The most distinctive residue of this site is an exposed leucine on one of the target's helices, against which three loops of the starting nanobody all pack. The target is a response regulator receiver modulated diguanylate cyclase from Magnetospirillum, or possibly one domain of it. Nothing here is measured in an experiment: structures and binding effects alike are computed predictions.

Target sequence: MVMTDPIRILIVDDEPANIQILHAAVSPLGPVQFARSGEQALKLARANPPDVVLLDVVMPDLDGFAVTRALRADPATAGMMVVLVSGSSADADVECGLESGADDFIAKPVAPALIRQRVRLLAELAHRRR

Starting nanobody: QVQLQESGGGLVQAGGSLRLSCAASGRTDSIRFMGWFRQAPGKEREFVATVYWSGGSTVYADFVKGRFTLSRDNAKNMVYLQMNSLKPEDTAVYYCGAKDLLLRRPLADFYQYWGQGTQVTVSS

Structure prediction before any mutation:
């Protein structure tokens, strides 16, 4: 457990209802930023670097795979923990996520306790490295 | 609980080959990634190769450069590391590792289950 370090979280989803669900689940862990598009996510990640990005796969401008690849290509954001959130857990979709460089992949519907546990784990592991 | 057991290590001359095997037993339905790390004396355990268990995609460390090939046999709960063109620098204890996370990052800290290790020694 990281005693005094709140976890900075960026939620990326083009649907406000999905953002509300994830926000309710993770807001006790630390400050949360929101993006409703892939381009907005990239801007926010650079301006206010999060520890963990919760990133929906299906979005109209840039899908979650494309956003992940863009985060990895920029040294300022390459180290961020990225969790893809998807309506599908078929192996092909998981493999696309892994090839894009995502750290974790969680199927919808998202159980609040599960996402909190994963965010804590990823943030703790990232902090041990820095 | 998942138990991992390595085999196939040994002494080989530079340029030679070895094939390492790792058997998984116990609660193997939880495994998401399974692969290999190595540790030379006085160094940290470093990533060698891993496979996404159900999908089959593999990730290799840069130093492998095509010399090692990871394969898996889901029916037998086995992973194999075929090591070719071995160099003295490859001398290490090789550890089989498994994790129940879909986390791609090749960090030993993310692996929960480990074998006891098998020694690979490459003589010059």

Residues are numbered sequentially along each chain, not by an antibody scheme. The leucine is target L98, touched by binder F33 in CDR1, Y52 in CDR2 and R104 in CDR3. The rest of CDR3 reaches across the loop around target D103 to a second helix, which carries R118, L121, L122, L125, R128 and R129. Each step mutates the binder and is compared with the incumbent, the best design so far.

## Step 1: CDR2 and position 108

With Y52->R, G56->S and A108->E, the design comes out behind in the prediction. Binder Y52 hydrogen-bonds to target D91 and packs on V94, E95 and L98, while G56 only grazes E95 and A108 has no lasting contact. Arginine might seem suited to the nearby acids, but it gives up a ring that covers hydrophobic surface. The variant cannot be placed reliably, so this explanation is tentative and no single mutation can be blamed. The starting design stays.

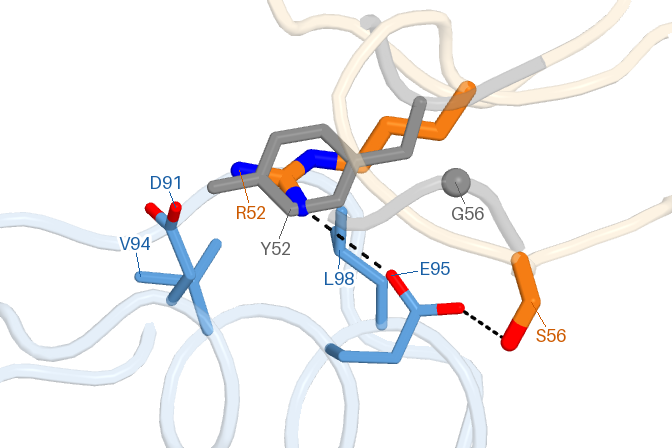
Y52->R and G56->S beside target D91, V94, E95 and L98, with old side chains gray, new ones orange and target residues blue. The close-ups each come from a single predicted structure, whose polar contacts are dashed; only those that persist from model to model count as bonds in the text.

## Step 2: One mutation in each CDR

Predicted affinity falls with F33->Y, G55->R and D109->E. In the incumbent, F33 packs on target L98, G55 skims D91 and E95, and D109 brushes L125. A long arginine may not fit where glycine lies so near the helix, but again the model finds no dependable pose, and the cause remains open. All three mutations are discarded.

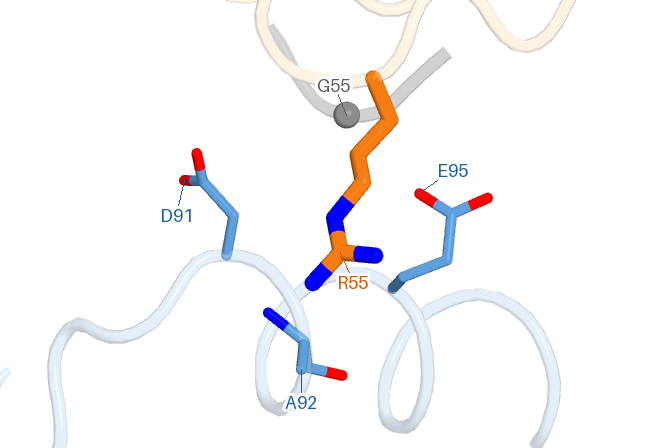
G55->R shown with target D91, A92 and E95.

## Step 3: Position 103

L103->R, in CDR3, is predicted to be helpful. The leucine packs on target D103 and L122. The arginine forms a salt bridge with D103 and packs on it and on R72, although its charge now lies near the like charges of R72 and R129.

The pose also shifts. Binder D100 gains a salt bridge and a backbone hydrogen bond to target R118, and L101 packs on D104, while Y52 loses its contacts with D91, V94 and E95. The new charge pairs plausibly outweigh these losses. R103 is carried forward.

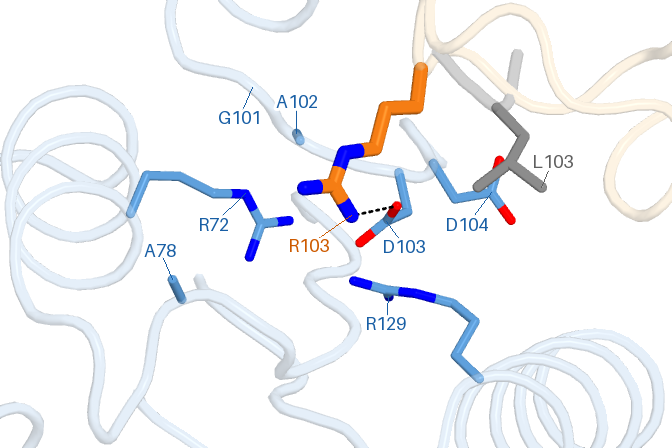
L103->R among target R72, A78, G101, A102, D103, D104 and R129.

## Step 4: Positions 103, 105 and 110

The combination R103->S, R105->Q and F110->Y comes out ahead in the prediction. Serine gives up the salt bridge but still packs on target D103, and the two residues now hydrogen-bond backbone to backbone. Glutamine 105 makes no lasting contact, where arginine lay near target R129. F110 packs on M81, L125 and R129, and its tyrosine replacement only on L125. Binder D100 also loses its backbone hydrogen bond to R118.

Backbone pairing and less crowding of positive charge may explain the gain, though the mutations cannot be credited separately. All three join the incumbent.

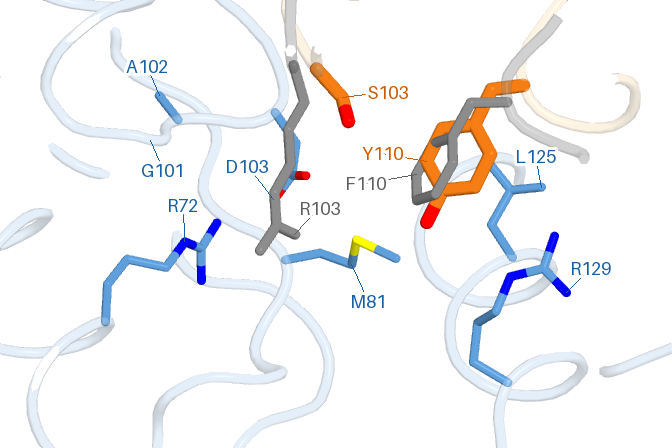
R103->S and F110->Y with target R72, M81, G101, A102, D103, L125 and R129.

## Step 5: Position 109

D109->S leaves predicted affinity about the same. The aspartate, in CDR3, packs on target L125 and forms a salt bridge with R128, whereas serine only brushes them. Binder R32 also loses a hydrogen bond to the backbone of target F105. An exposed salt bridge often contributes little because water solvates both charges well, which may be the case here. The incumbent keeps D109.

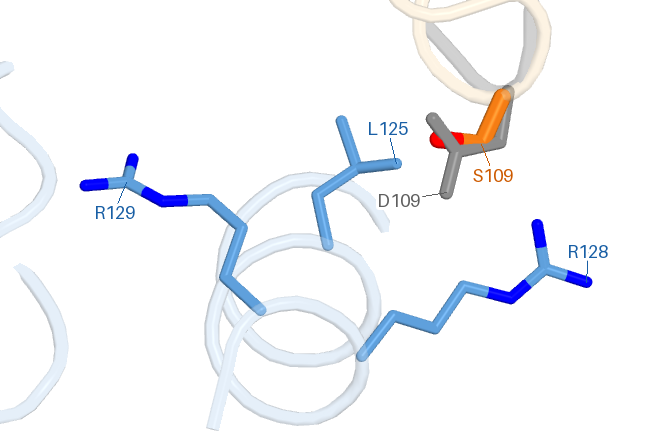
D109->S next to target L125, R128 and R129.

## Step 6: Positions 102 and 106

With L102->I and P106->Y, the nanobody is expected to be a stronger binder. L102 packs on target V94, G97, L98 and D104. Isoleucine gives up V94 and adds A102 and D103, keeping the backbone hydrogen bond to D103. Elsewhere, binder R32 picks up V94, and R104 loses its packing on L98.

Isoleucine branches close to the backbone and favors an extended chain, which may suit this pairing. Neither residue at 106 holds a target contact, but removing proline could change the loop's shape. Both mutations are kept, and their shares are unknown.

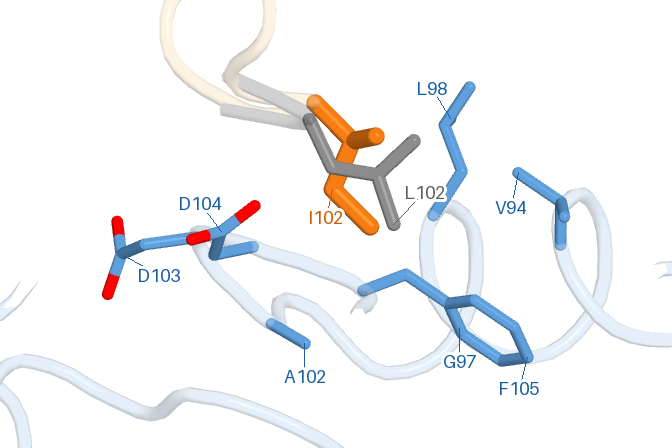
L102->I against target V94, G97, L98, A102, D103, D104 and F105.

## Step 7: Positions 33 and 99

Predicted affinity rises with F33->K and K99->T. The phenylalanine's packing on target L98 disappears, and neither K33 in CDR1 nor either residue at 99 in CDR3 has a steady contact. The gains appear in CDR2, where S54 packs on target D91 and V94 and the backbone of G55 hydrogen-bonds to E95. Binder S103 loses a hydrogen bond to target D103, although their backbone pairing persists.

The mutated residues' own contacts do not explain the result; perhaps the pair lets CDR2 settle against the helix. This variant becomes the incumbent.

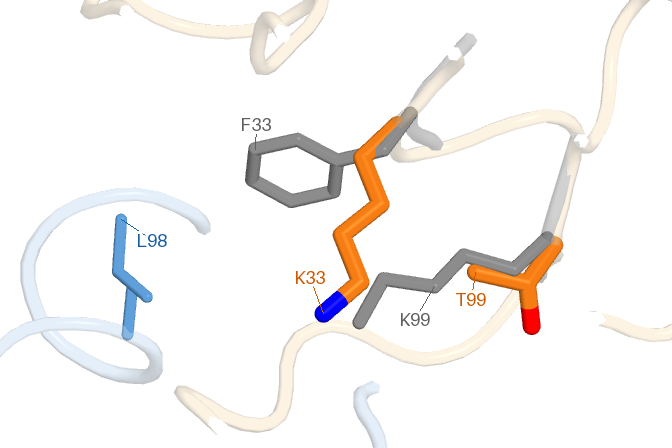
F33->K and K99->T shown with target L98.

## Step 8: Positions 29, 105 and 109

Together, D29->F, Q105->R and D109->S are predicted to be harmless, with no clear gain. Position 29, in CDR1, stays out of steady contact. Q105 only grazes target R129, and arginine packs on it at the price of bringing like charges together. Serine 109 again forfeits the salt bridge with R128. These effects may be small or may cancel, and the incumbent stands.

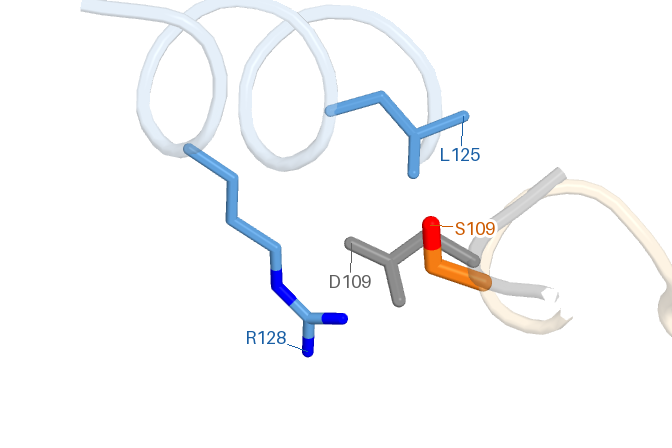
D109->S beside target L125 and R128.

## Step 9: Positions 29 and 109

D29->F with D109->S comes out level in the prediction. Phenylalanine finds no target surface to cover, and serine touches target L125 and R128 only lightly. Since Q105 is unchanged here, arginine at that position is unlikely to be hiding a loss in step 8. Neither mutation is adopted.

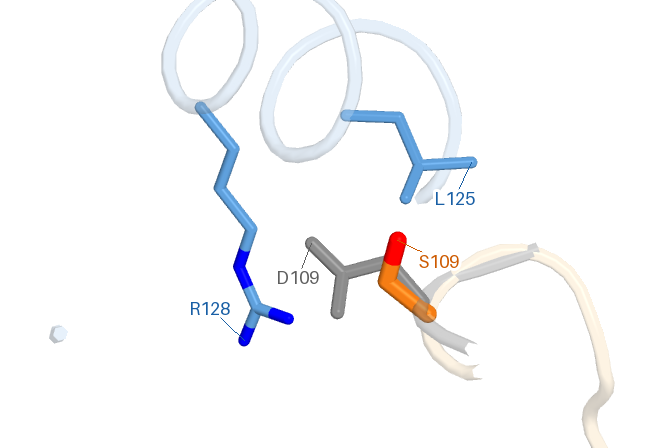
D109->S with target L125 and R128.

## Step 10: Positions 105 and 109

Predicted affinity holds steady with Q105->R and D109->S. Arginine packs on target R129 despite the like charge, and the salt bridge to R128 is lost. That bridge now appears dispensable in several settings. The incumbent is retained.

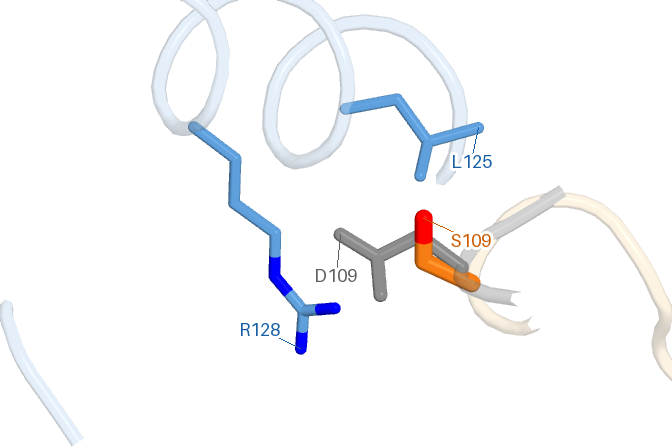
D109->S near target L125 and R128.

## Step 11: Positions 101 and 110

L101->Y and Y110->L give a design expected to be a much weaker binder. In the incumbent, L101 packs on target D104, L121 and L122, while Y110 packs on L125 and hydrogen-bonds to R129. Both mutations therefore alter the CDR3 side chains that cover the second helix's leucines. The variant has no trustworthy pose, and this step alone cannot apportion the loss. Both are rejected.

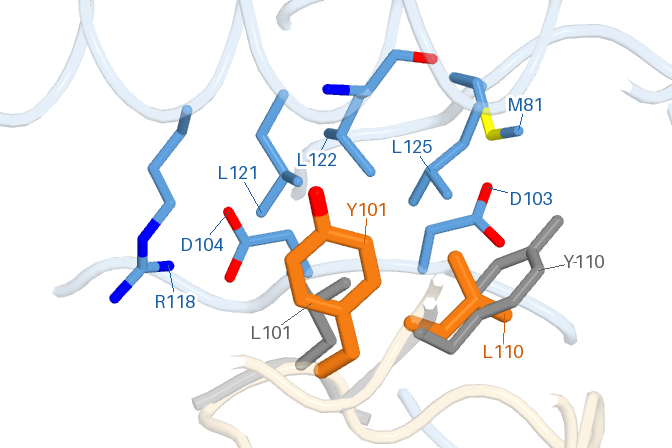
L101->Y and Y110->L laid onto the incumbent's pose, with target M81, D103, D104, R118, L121, L122 and L125.

## Step 12: Position 101

L101->Y alone is predicted to be very harmful. Leucine's packing on target D104, L121 and L122 gives way to a complex that cannot be modelled with confidence. The likely reason is that a space suited to a branched aliphatic side chain cannot take a longer, rigid ring with a polar tip. This mutation suffices to explain step 11, leaving the effect of Y110->L unknown. L101 stays.

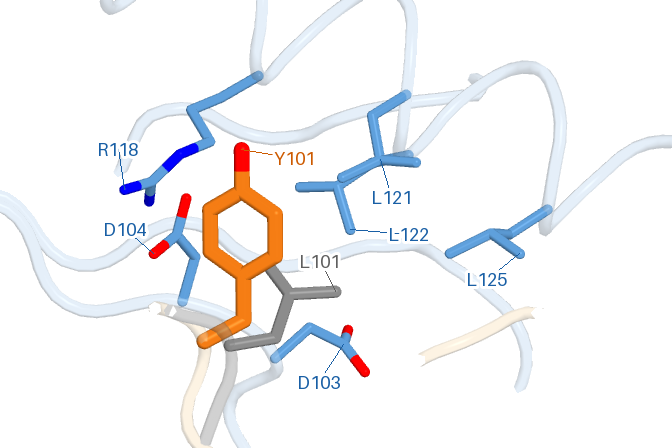
L101->Y laid onto the incumbent's pose, with target D103, D104, R118, L121, L122 and L125.

## Step 13: Positions 32 and 105

R32->G and Q105->R make little difference to predicted affinity. Binder R32, in CDR1, packs on target V94 and hydrogen-bonds to the backbone of target F105, and glycine does neither. Meanwhile binder R105 packs on the like-charged R129, and I102 gains packing on L98. Either R32 contributes little or the new contacts compensate. The incumbent is unchanged.

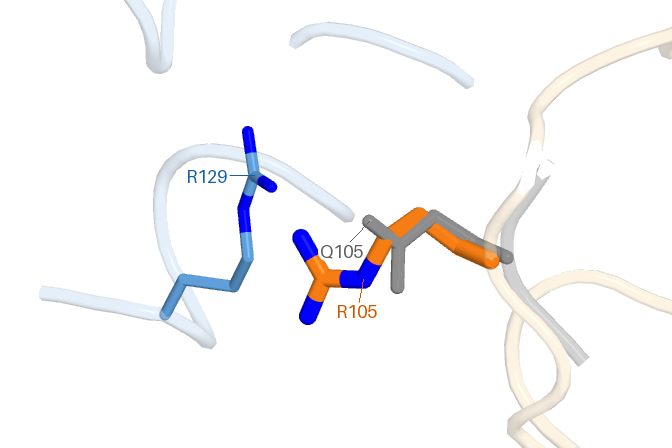
Q105->R beside target R129.

## Step 14: Position 105

On its own, Q105->R is predicted to be neutral. A glancing contact with target R129 becomes a close approach of like charges, apparently at little cost, perhaps because both side chains can reach water. This suggests that R105->Q is not the main source of the gain in step 4, although the surrounding sequence differs. Q105 remains.

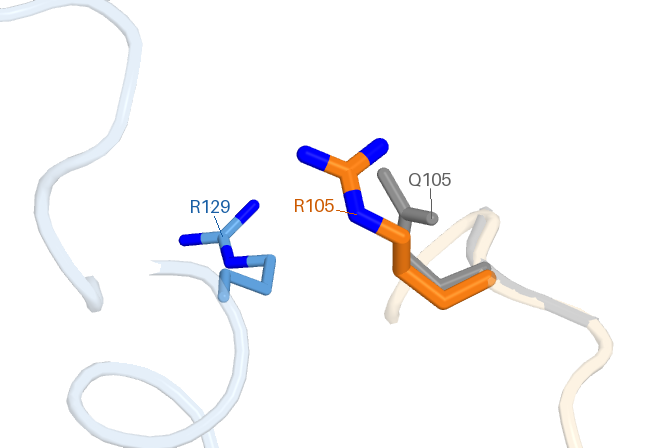
Q105->R shown with target R129.

## Step 15: Positions 105 and 107

Q105->R with L107->P ties with the incumbent in the prediction. Arginine again packs on target R129 with like charges close, and neither leucine nor proline at 107 has a lasting contact. This part of CDR3 seems to tolerate proline's backbone restriction. Neither mutation is kept.

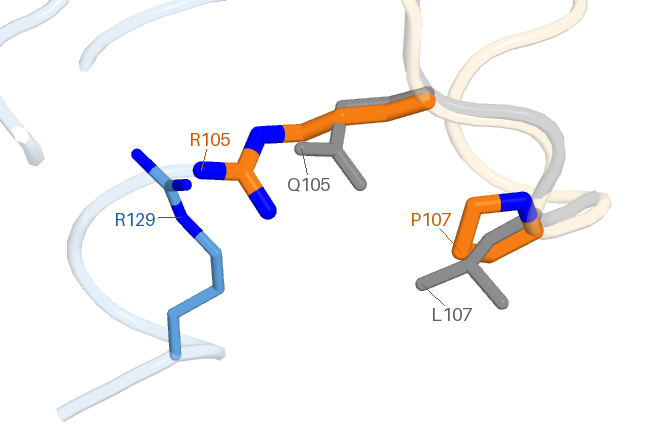
Q105->R and L107->P with target R129.

## The resulting design

The best design overall is the incumbent from step 7. It carries F33->K, K99->T, L102->I, L103->S, R105->Q, P106->Y and F110->Y. Its interface is modelled with confidence, and its predicted affinity is far higher than that of the starting nanobody.

Final sequence: QVQLQESGGGLVQAGGSLRLSCAASGRTDSIRKMGWFRQAPGKEREFVATVYWSGGSTVYADFVKGRFTLSRDNAKNMVYLQMNSLKPEDTAVYYCGATDLISRQYLADYYQYWGQGTQVTVSS

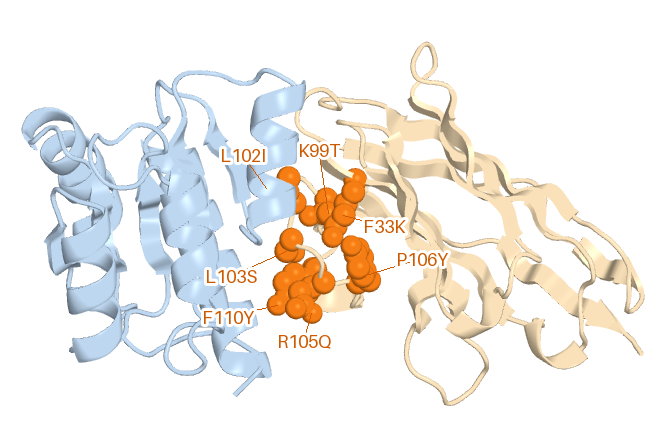
The whole final complex, with the target pale blue, the binder pale orange and side chains that differ from the start as orange spheres.

The predictions favor an interface carried by binder positions 100 to 103. It has an acid at 100 facing target R118, and leucine at 101 against L121 and L122. A branched hydrophobic residue at 102 and a small polar one at 103 pair their backbones with target D103, though isoleucine and serine are each tested only alongside other mutations.

Around this core, an aromatic ring at 110 covers target L125, binder Y52 and R104 pack on L98, and the small S54 and G55 hydrogen-bond to D91 and E95. Positions 29, 32, 105, 107 and 109 tolerate the replacements tried. The predictions argue most clearly against tyrosine at 101 and, less certainly, against arginine at 52 or 55, even with the target's acids close by.